Nanobody designs against a Fluviicola DUF6265 protein

The surface covered by the nanobody consisted of beta strands and adjoining loops, with aromatic and aliphatic side chains lying among charged ones. It belonged to a DUF6265 domain-containing protein from Fluviicola, and the sequence used may represent one domain of it. All structures and binding outcomes here came from computation, not experiment.

Target sequence: MKRNILFSLFIISIAVSSCNSEEPRLQKEIEEKISLEKADWLLGSWEDASEEGRLSETWVKSSNNSYKAETYLVYGTDTVFREYSRINKAGKTLHCIITIPDQNNAKPVVFKLSKQEDDLLVFENQQHDFPQVITYTHKGDSVIAEISGMQKGEFAKDRFAMVKVK

Starting nanobody: QVQLQESGGGLVQAGGSLRLSCAASGYSISDYIMGWYRQAPGKEREFVAAINFNGSTNYADSVKGRFTISRDNAKNTVYLQMNSLKPEDTAVYYCAAYDFRNGFKKYWGQGTQVTVSS

Structure prediction before any mutation:
């Protein structure tokens, strides 16, 4: 069955690129609001689970300038997917850096912060095949992780609603 | 519907090699995680290997260095190259597809028998 996601989710993303004579002031205000510490809600261990499998992601503070995570997909006792992530201060902004373990010569994939609010982080890399967008949303005792973008000419989005486990 | 068809099983002497294939239909392997399990008589089904959508792999300790999982996206097929086979590798080998986008469901093939004689 084909996913019909091309039409409903793509429309809203184009309204943000409007620029005018106030852009330098807006850029300065965005830079002053960016803070790794405002994303402290991400720290902890998170799971999205069913009877058969679970996705887990654990964020810890590695320094004042960096949070790091390990992400696992596990079925029973079997780990079938592993990924390392970092959110680093990068000048006046944040980068999310994804690394796949056990790959020789694997190049890290860097996603740059495009939006931060009190309960929201959005990271983008438009040159990546999929995803081009990584989103973390904080909702009470949950974090919603989303990956999205164009995949083989069609819009795709995967959503994981994770609950805190410790 | 996701359908998985294994092939390539058979009888082989210890120290020999076999290559298993798993053809998938109704499911694009390039975007998902695929794996192999095995079940010996009287034992529970156990994990052997997985290959994820970005090409990285995971192996059970008992087969690491001897078995290689790979894929051919154009043929929508996953392979298990089994080298240096031992009698304890005798089992029915099952292909698995991990549908992490739909409730973390796992789909199974029908299995193919591998018998390693001493």
């Amino acid at each position: 069955m084909k996913r019909n996601i091309l039409f409903s989710l793509f429309i809203i993303s184009i309204a943000v690129s409007s620029c005018n004579s106030e852009e330098p002031r807006l850029q300065k205000e965005i830079e002053e609001k960016i803070s790794l510490e405002k994303a402290d809600w991400l720290l902890g261990s998170w799971e999205d689970a069913s009877e058969e499998g679970r996705l887990s992601e654990t964020w810890v503070k590695s320094s004042n300038n960096s949070y790091k995570a390990e992400t696992y997909l596990v079925y029973g006792t079997d780990t079938v997917f592993r990924e390392y992530s970092r959110i680093n201060k990068a000048g006046k902004t944040l980068h999310c850096i994804i690394t796949i373990p056990d790959q020789n010569n694997a190049k890290p994939v860097v996603f740059k912060l495009s939006k931060q609010e009190d309960d929201l982080l959005v990271f983008e890399n438009q040159q990546h095949d999929f995803p081009q967008v990584i989103t973390y949303t904080h909702k009470g005792d949950s974090v919603i992780a989303e990956i999205s973008g164009m995949q083989k000419g069609e819009f795709a989005k995967d959503r994981f609603a994770m609950v805190k486990v410790k | 519907q996701v359908q998985l068809q294994e092939s390539g099983g058979g009888l082989v002497q210890a120290g020999g090699s076999l290559r298993l294939s798993c053809a998938a239909s109704g499911y694009s392997i390039s975007d998902y995680i695929m794996g192999w399990y095995r079940q010996a008589p009287g034992k529970e089904r156990e994990f052997v290997a997985a290959i994820n959508f970005n090409g990285s792999t995971n192996y059970a300790d008992s087969v690491k260095g001897r078995f290689t999982i790979s894929r051919d996206n154009a043929k929508n097929t996953v392979y298990l190259q089994m080298n240096s086979l031992k009698p304890e590798d005798t089992a029915v080998y099952y292909c698995a597809a991990y549908d992490f986008r739909n409730g973390f469901k796992k789909y199974w093939g029908q299995g193919t028998q591998v018998t390693v004689s001493s």

Residues are numbered sequentially along each chain, not by an antibody scheme. Every mutation was in the binder, and each design was built on and compared with the reference, the best design up to that point.

The first design carried Asp99Ala, and its predicted effect on affinity was strongly detrimental. Asp99, in CDR3, had only grazed target Tyr75, yet with alanine the binder could not be placed reliably. The contacts did not explain this, though the aspartate may have supported the loop's shape.

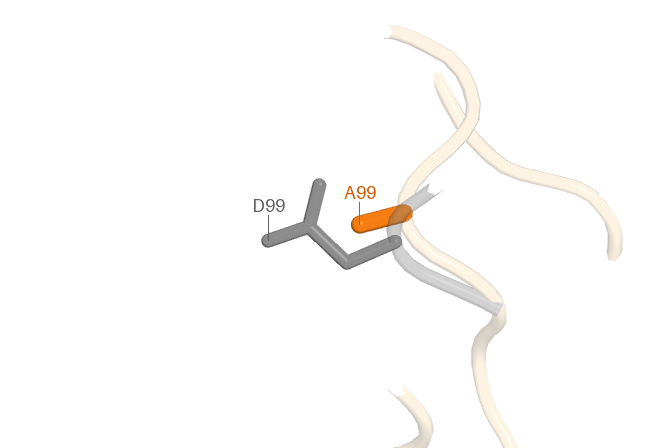
Asp99Ala laid onto the reference pose, with the old side chain gray and the new one orange; target residues, blue in close-ups, are too distant to be drawn here. The close-ups each come from a single predicted structure, whose polar contacts are dashed; the text follows the consensus of the predictions, so the two can differ.

Given Ser56Leu, the binder was expected to bind much worse. This CDR2 serine had sat at the edge of the target loop containing Ile100, Pro101 and Gln103. The variant had no dependable binding mode, perhaps because leucine was too bulky for that spot.

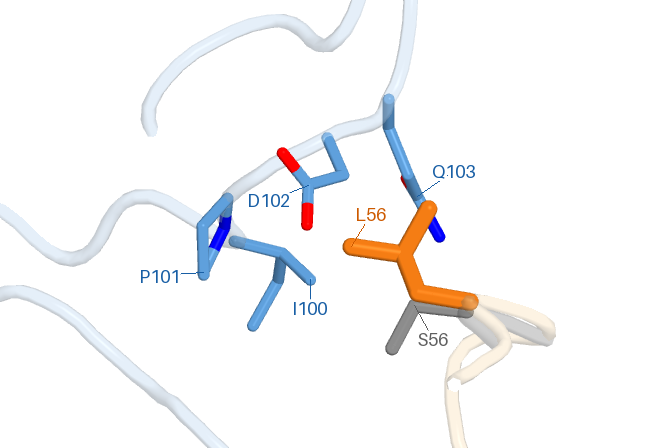
Ser56Leu laid onto the reference pose, beside target Ile100, Pro101, Asp102 and Gln103.

With Ile33Thr, the modelled grip loosened greatly. Ile33, in CDR1, had rested against target Val80 and Phe81, and the threonine variant's position was uncertain. A smaller, polar side chain probably covered this hydrophobic pair poorly.

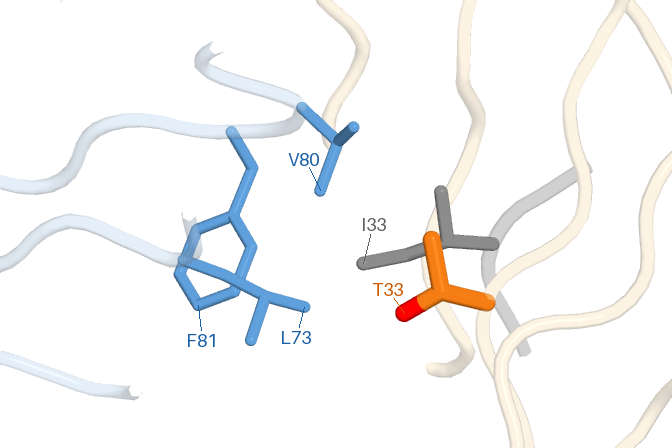
Ile33Thr with target Leu73, Val80 and Phe81.

For Ala50Gly, the computed effect on affinity was severely detrimental. The methyl group of Ala50, in CDR2, had touched target Val80, and no convincing complex emerged without it. Glycine may have left a gap or made the backbone too flexible.

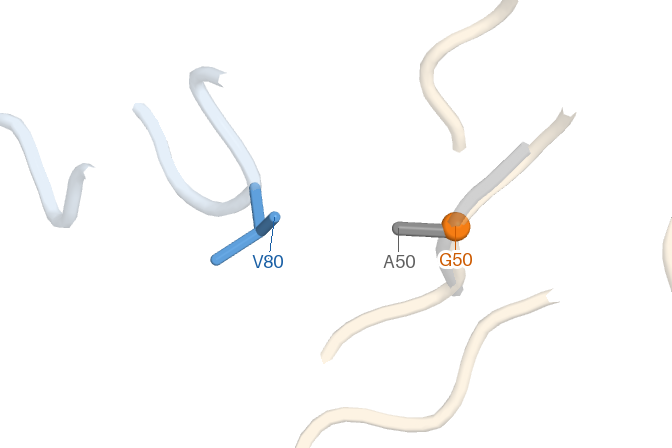
Ala50Gly laid onto the reference pose, next to target Val80.

A binder given Asn52Asp was predicted to bind better, and this design became the reference. Both CDR2 side chains, similar in shape, lay against target Phe81. In CDR3, a backbone hydrogen bond with target Tyr75 passed from Phe104 to Phe100, and Phe104 gained contact with target Arg54. The new charge made no salt bridge, so the benefit had no clear local cause.

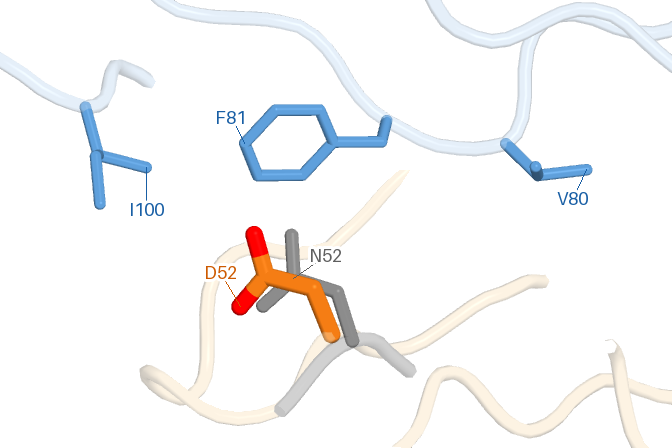
Asn52Asp with target Val80, Phe81 and Ile100.

The predicted grip of the Asp52Ala/Phe104Tyr variant loosened, and the binder adopted a different pose. Position 52 left target Phe81 for Tyr75 and Val80. Phe104 had occupied a broad site including target Asp48, Gly53, Leu55, Leu73 and Tyr75, whereas Tyr104 met Phe81, Asp158 and Phe160, with a backbone hydrogen bond to Asp158. Neither mutation could be blamed individually.

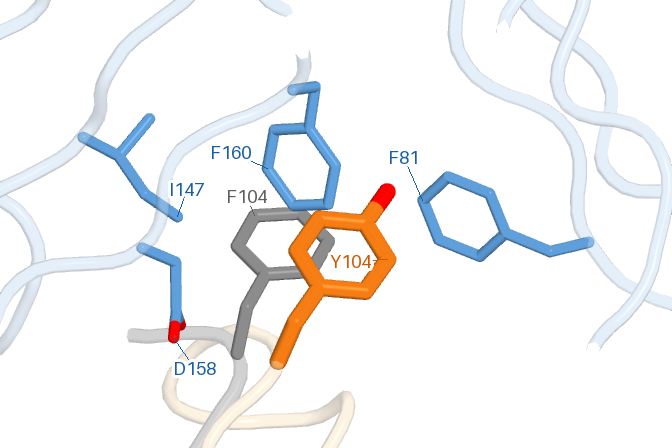
Phe104Tyr with the old binder laid onto the new pose, near target Phe81, Ile147, Asp158 and Phe160.

The expected effect of Tyr98Phe on affinity was beneficial, and it joined Asn52Asp in the reference. This CDR3 ring stayed against target Tyr75 and Val80, suggesting that the mostly nonpolar site had no use for the hydroxyl. Binder Thr57 gained a backbone hydrogen bond with target Arg82, and the bond with Tyr75 returned from Phe100 to Phe104. Phe100 lost contact with target Leu73, as did Phe104 with Arg54.

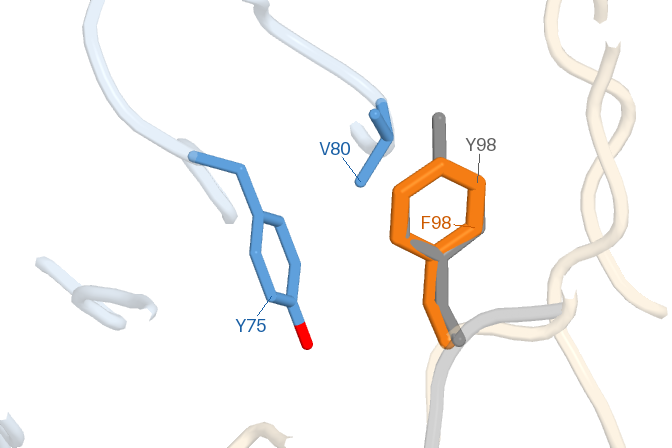
Tyr98Phe with target Tyr75 and Val80.

Given Ile33Thr/Phe104Val, the binder was predicted to bind far worse, and its placement was unreliable. Ile33 had covered target Val80 and Phe81, while Phe104 had reached Leu55, Leu73 and Tyr75. Both replacements removed hydrophobic bulk, but Ile33Thr had already fared badly alone, so the valine's share was unknown.

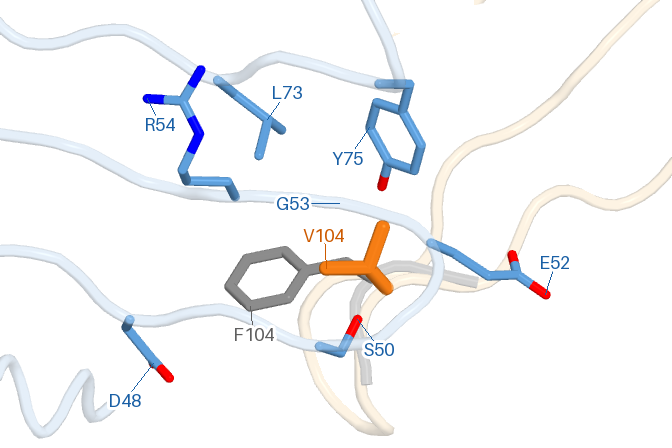
Phe104Val laid onto the reference pose, with target residues including Asp48, Gly53, Leu73 and Tyr75.

The computed grip of the Ile33Leu variant loosened sharply. Leucine kept the contact with target Phe81 but missed Val80, which binder Phe47 now touched. Binder Phe53 came away from Phe81, and hydrogen bonds from binder Asp31 to target Gln151 and from the Lys106 backbone to target Glu52 disappeared. Since leucine is just as hydrophobic, isoleucine's particular shape seemed to matter.

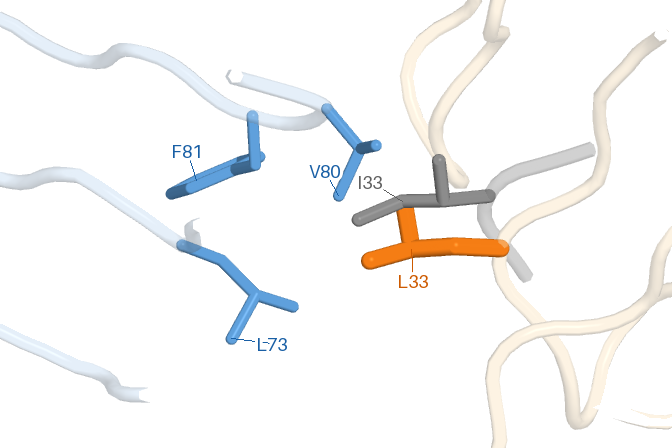
Ile33Leu with target Leu73, Val80 and Phe81.

For Asp99Glu/Lys105Arg, the predicted effect on affinity was strongly detrimental. Both CDR3 residues had been marginal contacts, Asp99 with target Tyr75 and Lys105 with Glu52 and Tyr75. Although both charges were preserved, no trustworthy pose resulted. Together with Asp99Ala, this hinted at a structural role for the aspartate, but the arginine could also have been responsible.

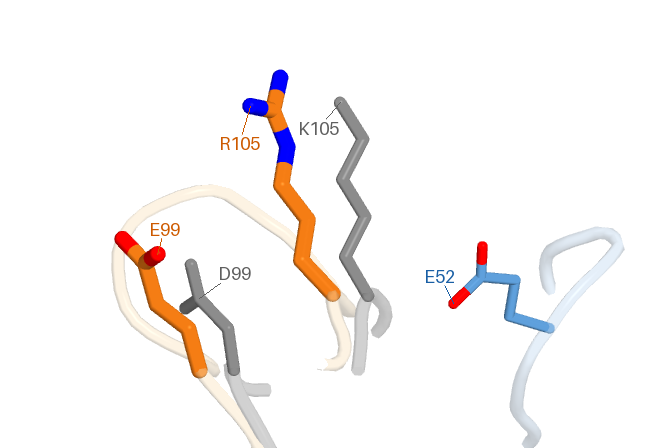
Asp99Glu/Lys105Arg laid onto the reference pose, near target Glu52.

With Phe98Met, the binder was expected to bind much worse. Methionine still touched target Tyr75 but no longer Val80, and the pose shifted. Binder Phe100 regained target Leu73, but Phe53 left target Phe81, and the hydrogen bonds from Asp31 to target Gln151 and from Tyr37 to target Asp78 were lost. A flat ring apparently spanned this site better than a flexible chain.

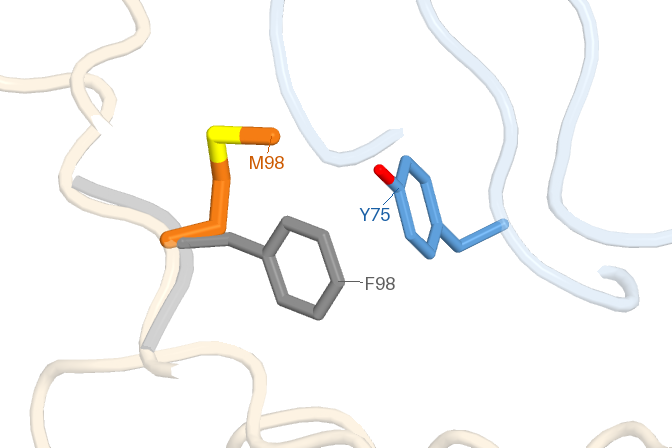
Phe98Met with the old binder laid onto the new pose, beside target Tyr75.

The modelled grip of the Gly103Thr/Phe104Leu variant was far looser, with no credible placement on the target. The Gly103 backbone had hydrogen-bonded to target Ser50, next to the site filled by the Phe104 ring. Threonine may have distorted this part of CDR3, or leucine may have underfilled the site; the design could not separate the two.

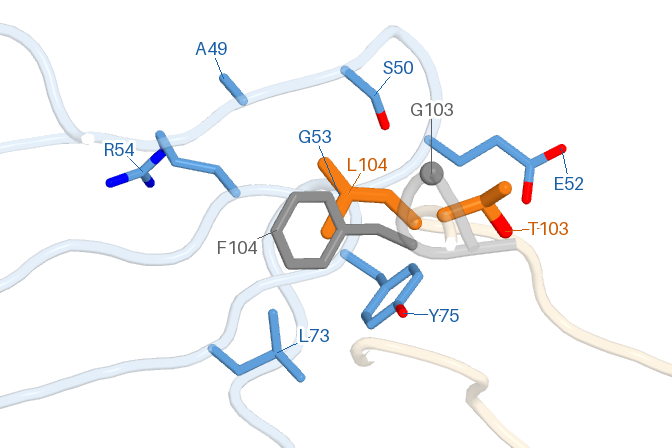
Gly103Thr/Phe104Leu laid onto the reference pose, with target residues including Ser50, Glu52, Leu73 and Tyr75.

The computed effect of Phe104Tyr/Lys106Arg on affinity was beneficial, and both mutations entered the reference. Tyr104 retained the ring's contacts with target Gly53, Leu55, Leu73 and Tyr75 and added a hydrogen bond to Asp48. Arg106 kept the lysine's contact with Tyr75 and its backbone bond to Glu52, and added a salt bridge to Glu52. In the framework, Phe47 gained target Val80, while Tyr37 lost its bond to Asp78. Both new side chains plausibly suited this acidic edge, but neither was tested alone. The contrast with Asp52Ala/Phe104Tyr suggested that the tyrosine's value depended on the surrounding sequence.

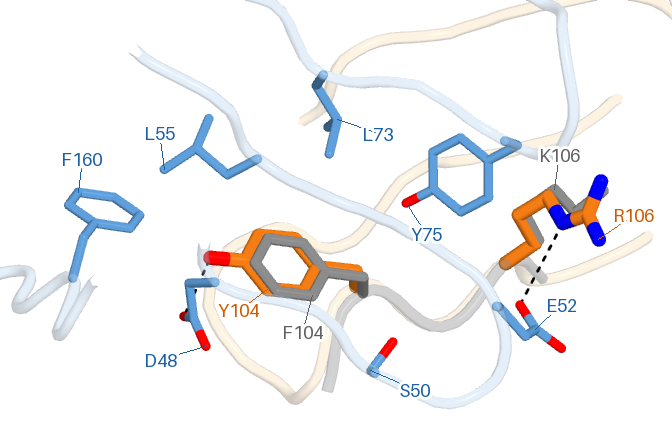
Phe104Tyr/Lys106Arg with target Asp48, Ser50, Glu52, Leu55, Leu73, Tyr75 and Phe160.

Given Phe53Leu/Ser56Lys, the binder was predicted to bind far worse, and its pose was unresolved. In the reference's CDR2, Phe53 had leaned on target Phe81, and Ser56 had hydrogen-bonded to the backbone of target Pro101. Losing the aromatic pairing could have mattered, as could replacing the small serine with a larger residue, as in Ser56Leu.

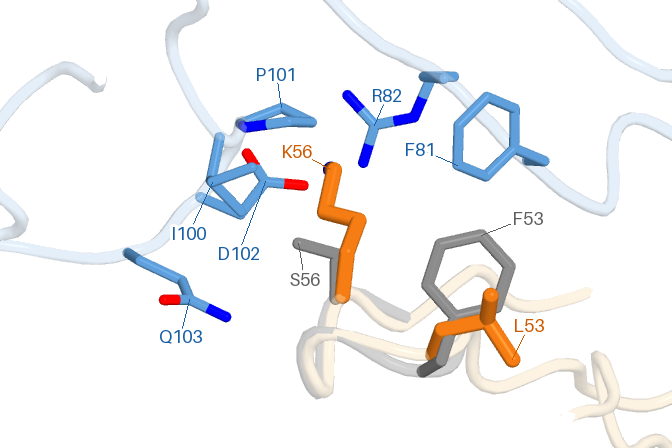
Phe53Leu/Ser56Lys laid onto the reference pose, with target residues including Phe81, Ile100, Pro101 and Gln103.

The expected grip of the Asp52Lys/Lys105Phe variant loosened greatly, and no reliable complex was obtained. Asp52 had adjoined target Phe81, while Lys105 had only brushed Glu52 and Tyr75. A long, positive side chain may have fitted poorly at position 52, but the simultaneous change in CDR3 left the cause open.

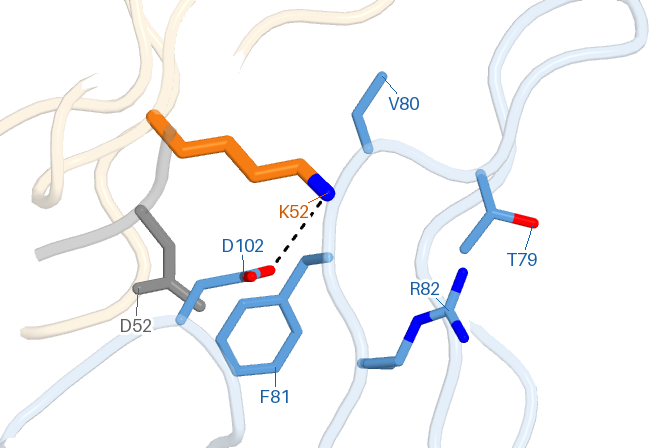
Asp52Lys with target Thr79, Val80, Phe81, Arg82 and Asp102.

For Asp52Trp, the predicted effect on affinity was severely detrimental. Tryptophan still touched target Phe81, but binder Phe53 moved from Phe81 to Phe130, Ile33 lost target Val80, and Asp31 lost its salt bridge with target Lys152. New contacts from binder Ser56 to target Ile100 and from Asn58 to the Thr79 backbone did not compensate. The large ring probably displaced its neighbours.

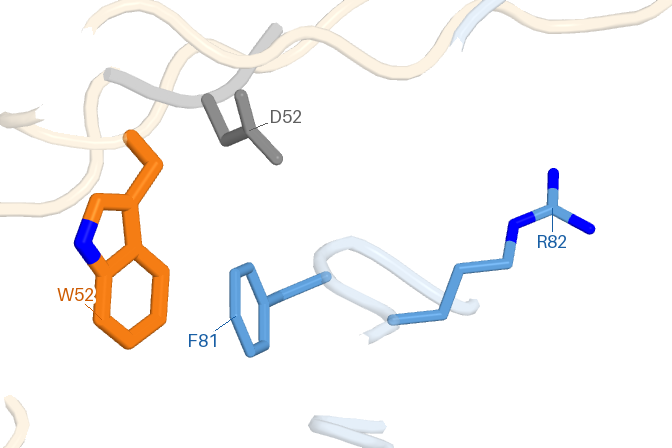
Asp52Trp with target Phe81 and Arg82.

The best design overall was Asn52Asp/Tyr98Phe/Phe104Tyr/Lys106Arg. It was predicted to bind far better than the starting nanobody, and its interface was modelled with confidence.

Final nanobody: QVQLQESGGGLVQAGGSLRLSCAASGYSISDYIMGWYRQAPGKEREFVAAIDFNGSTNYADSVKGRFTISRDNAKNTVYLQMNSLKPEDTAVYYCAAFDFRNGYKRYWGQGTQVTVSS

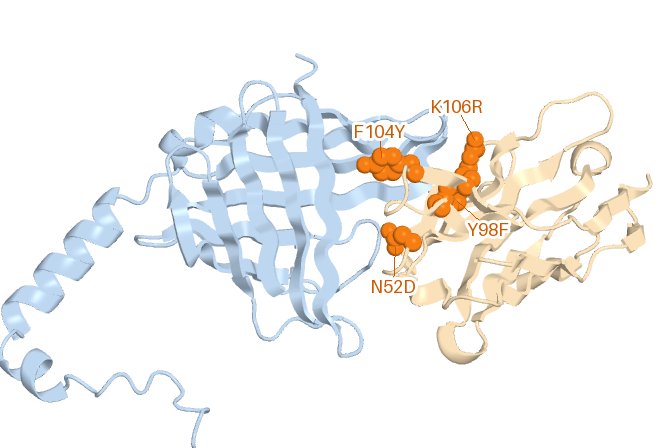
The final complex, with the target pale blue, the binder pale orange and the side chains that differ from the start as orange spheres.

Overall, the predictions favored closely fitted nonpolar cover for target Tyr75, Val80 and Phe81: isoleucine at binder position 33, alanine at 50 and phenylalanine at 98, with Phe53 retained and a compact aspartate at 52. They also favored an aromatic ring at 104 against target Leu55, Leu73 and Tyr75. The best combination was Tyr104 with Arg106, which engaged target Asp48 and Glu52. Around this core, binder Asp31 and Arg101 formed salt bridges with target Lys152 and Asp158, and Phe100 touched target Phe160, although none of these positions was varied.

The predictions disfavored bulk at 52 or 56, trimming or reshaping the hydrophobic side chains at 33, 50 and 98, and replacing Asp99 despite its slight contact. Designs that changed Phe53, Gly103 or Lys105, or put an aliphatic residue at 104, also fared poorly, but always carried a second mutation, so those cautions were less certain.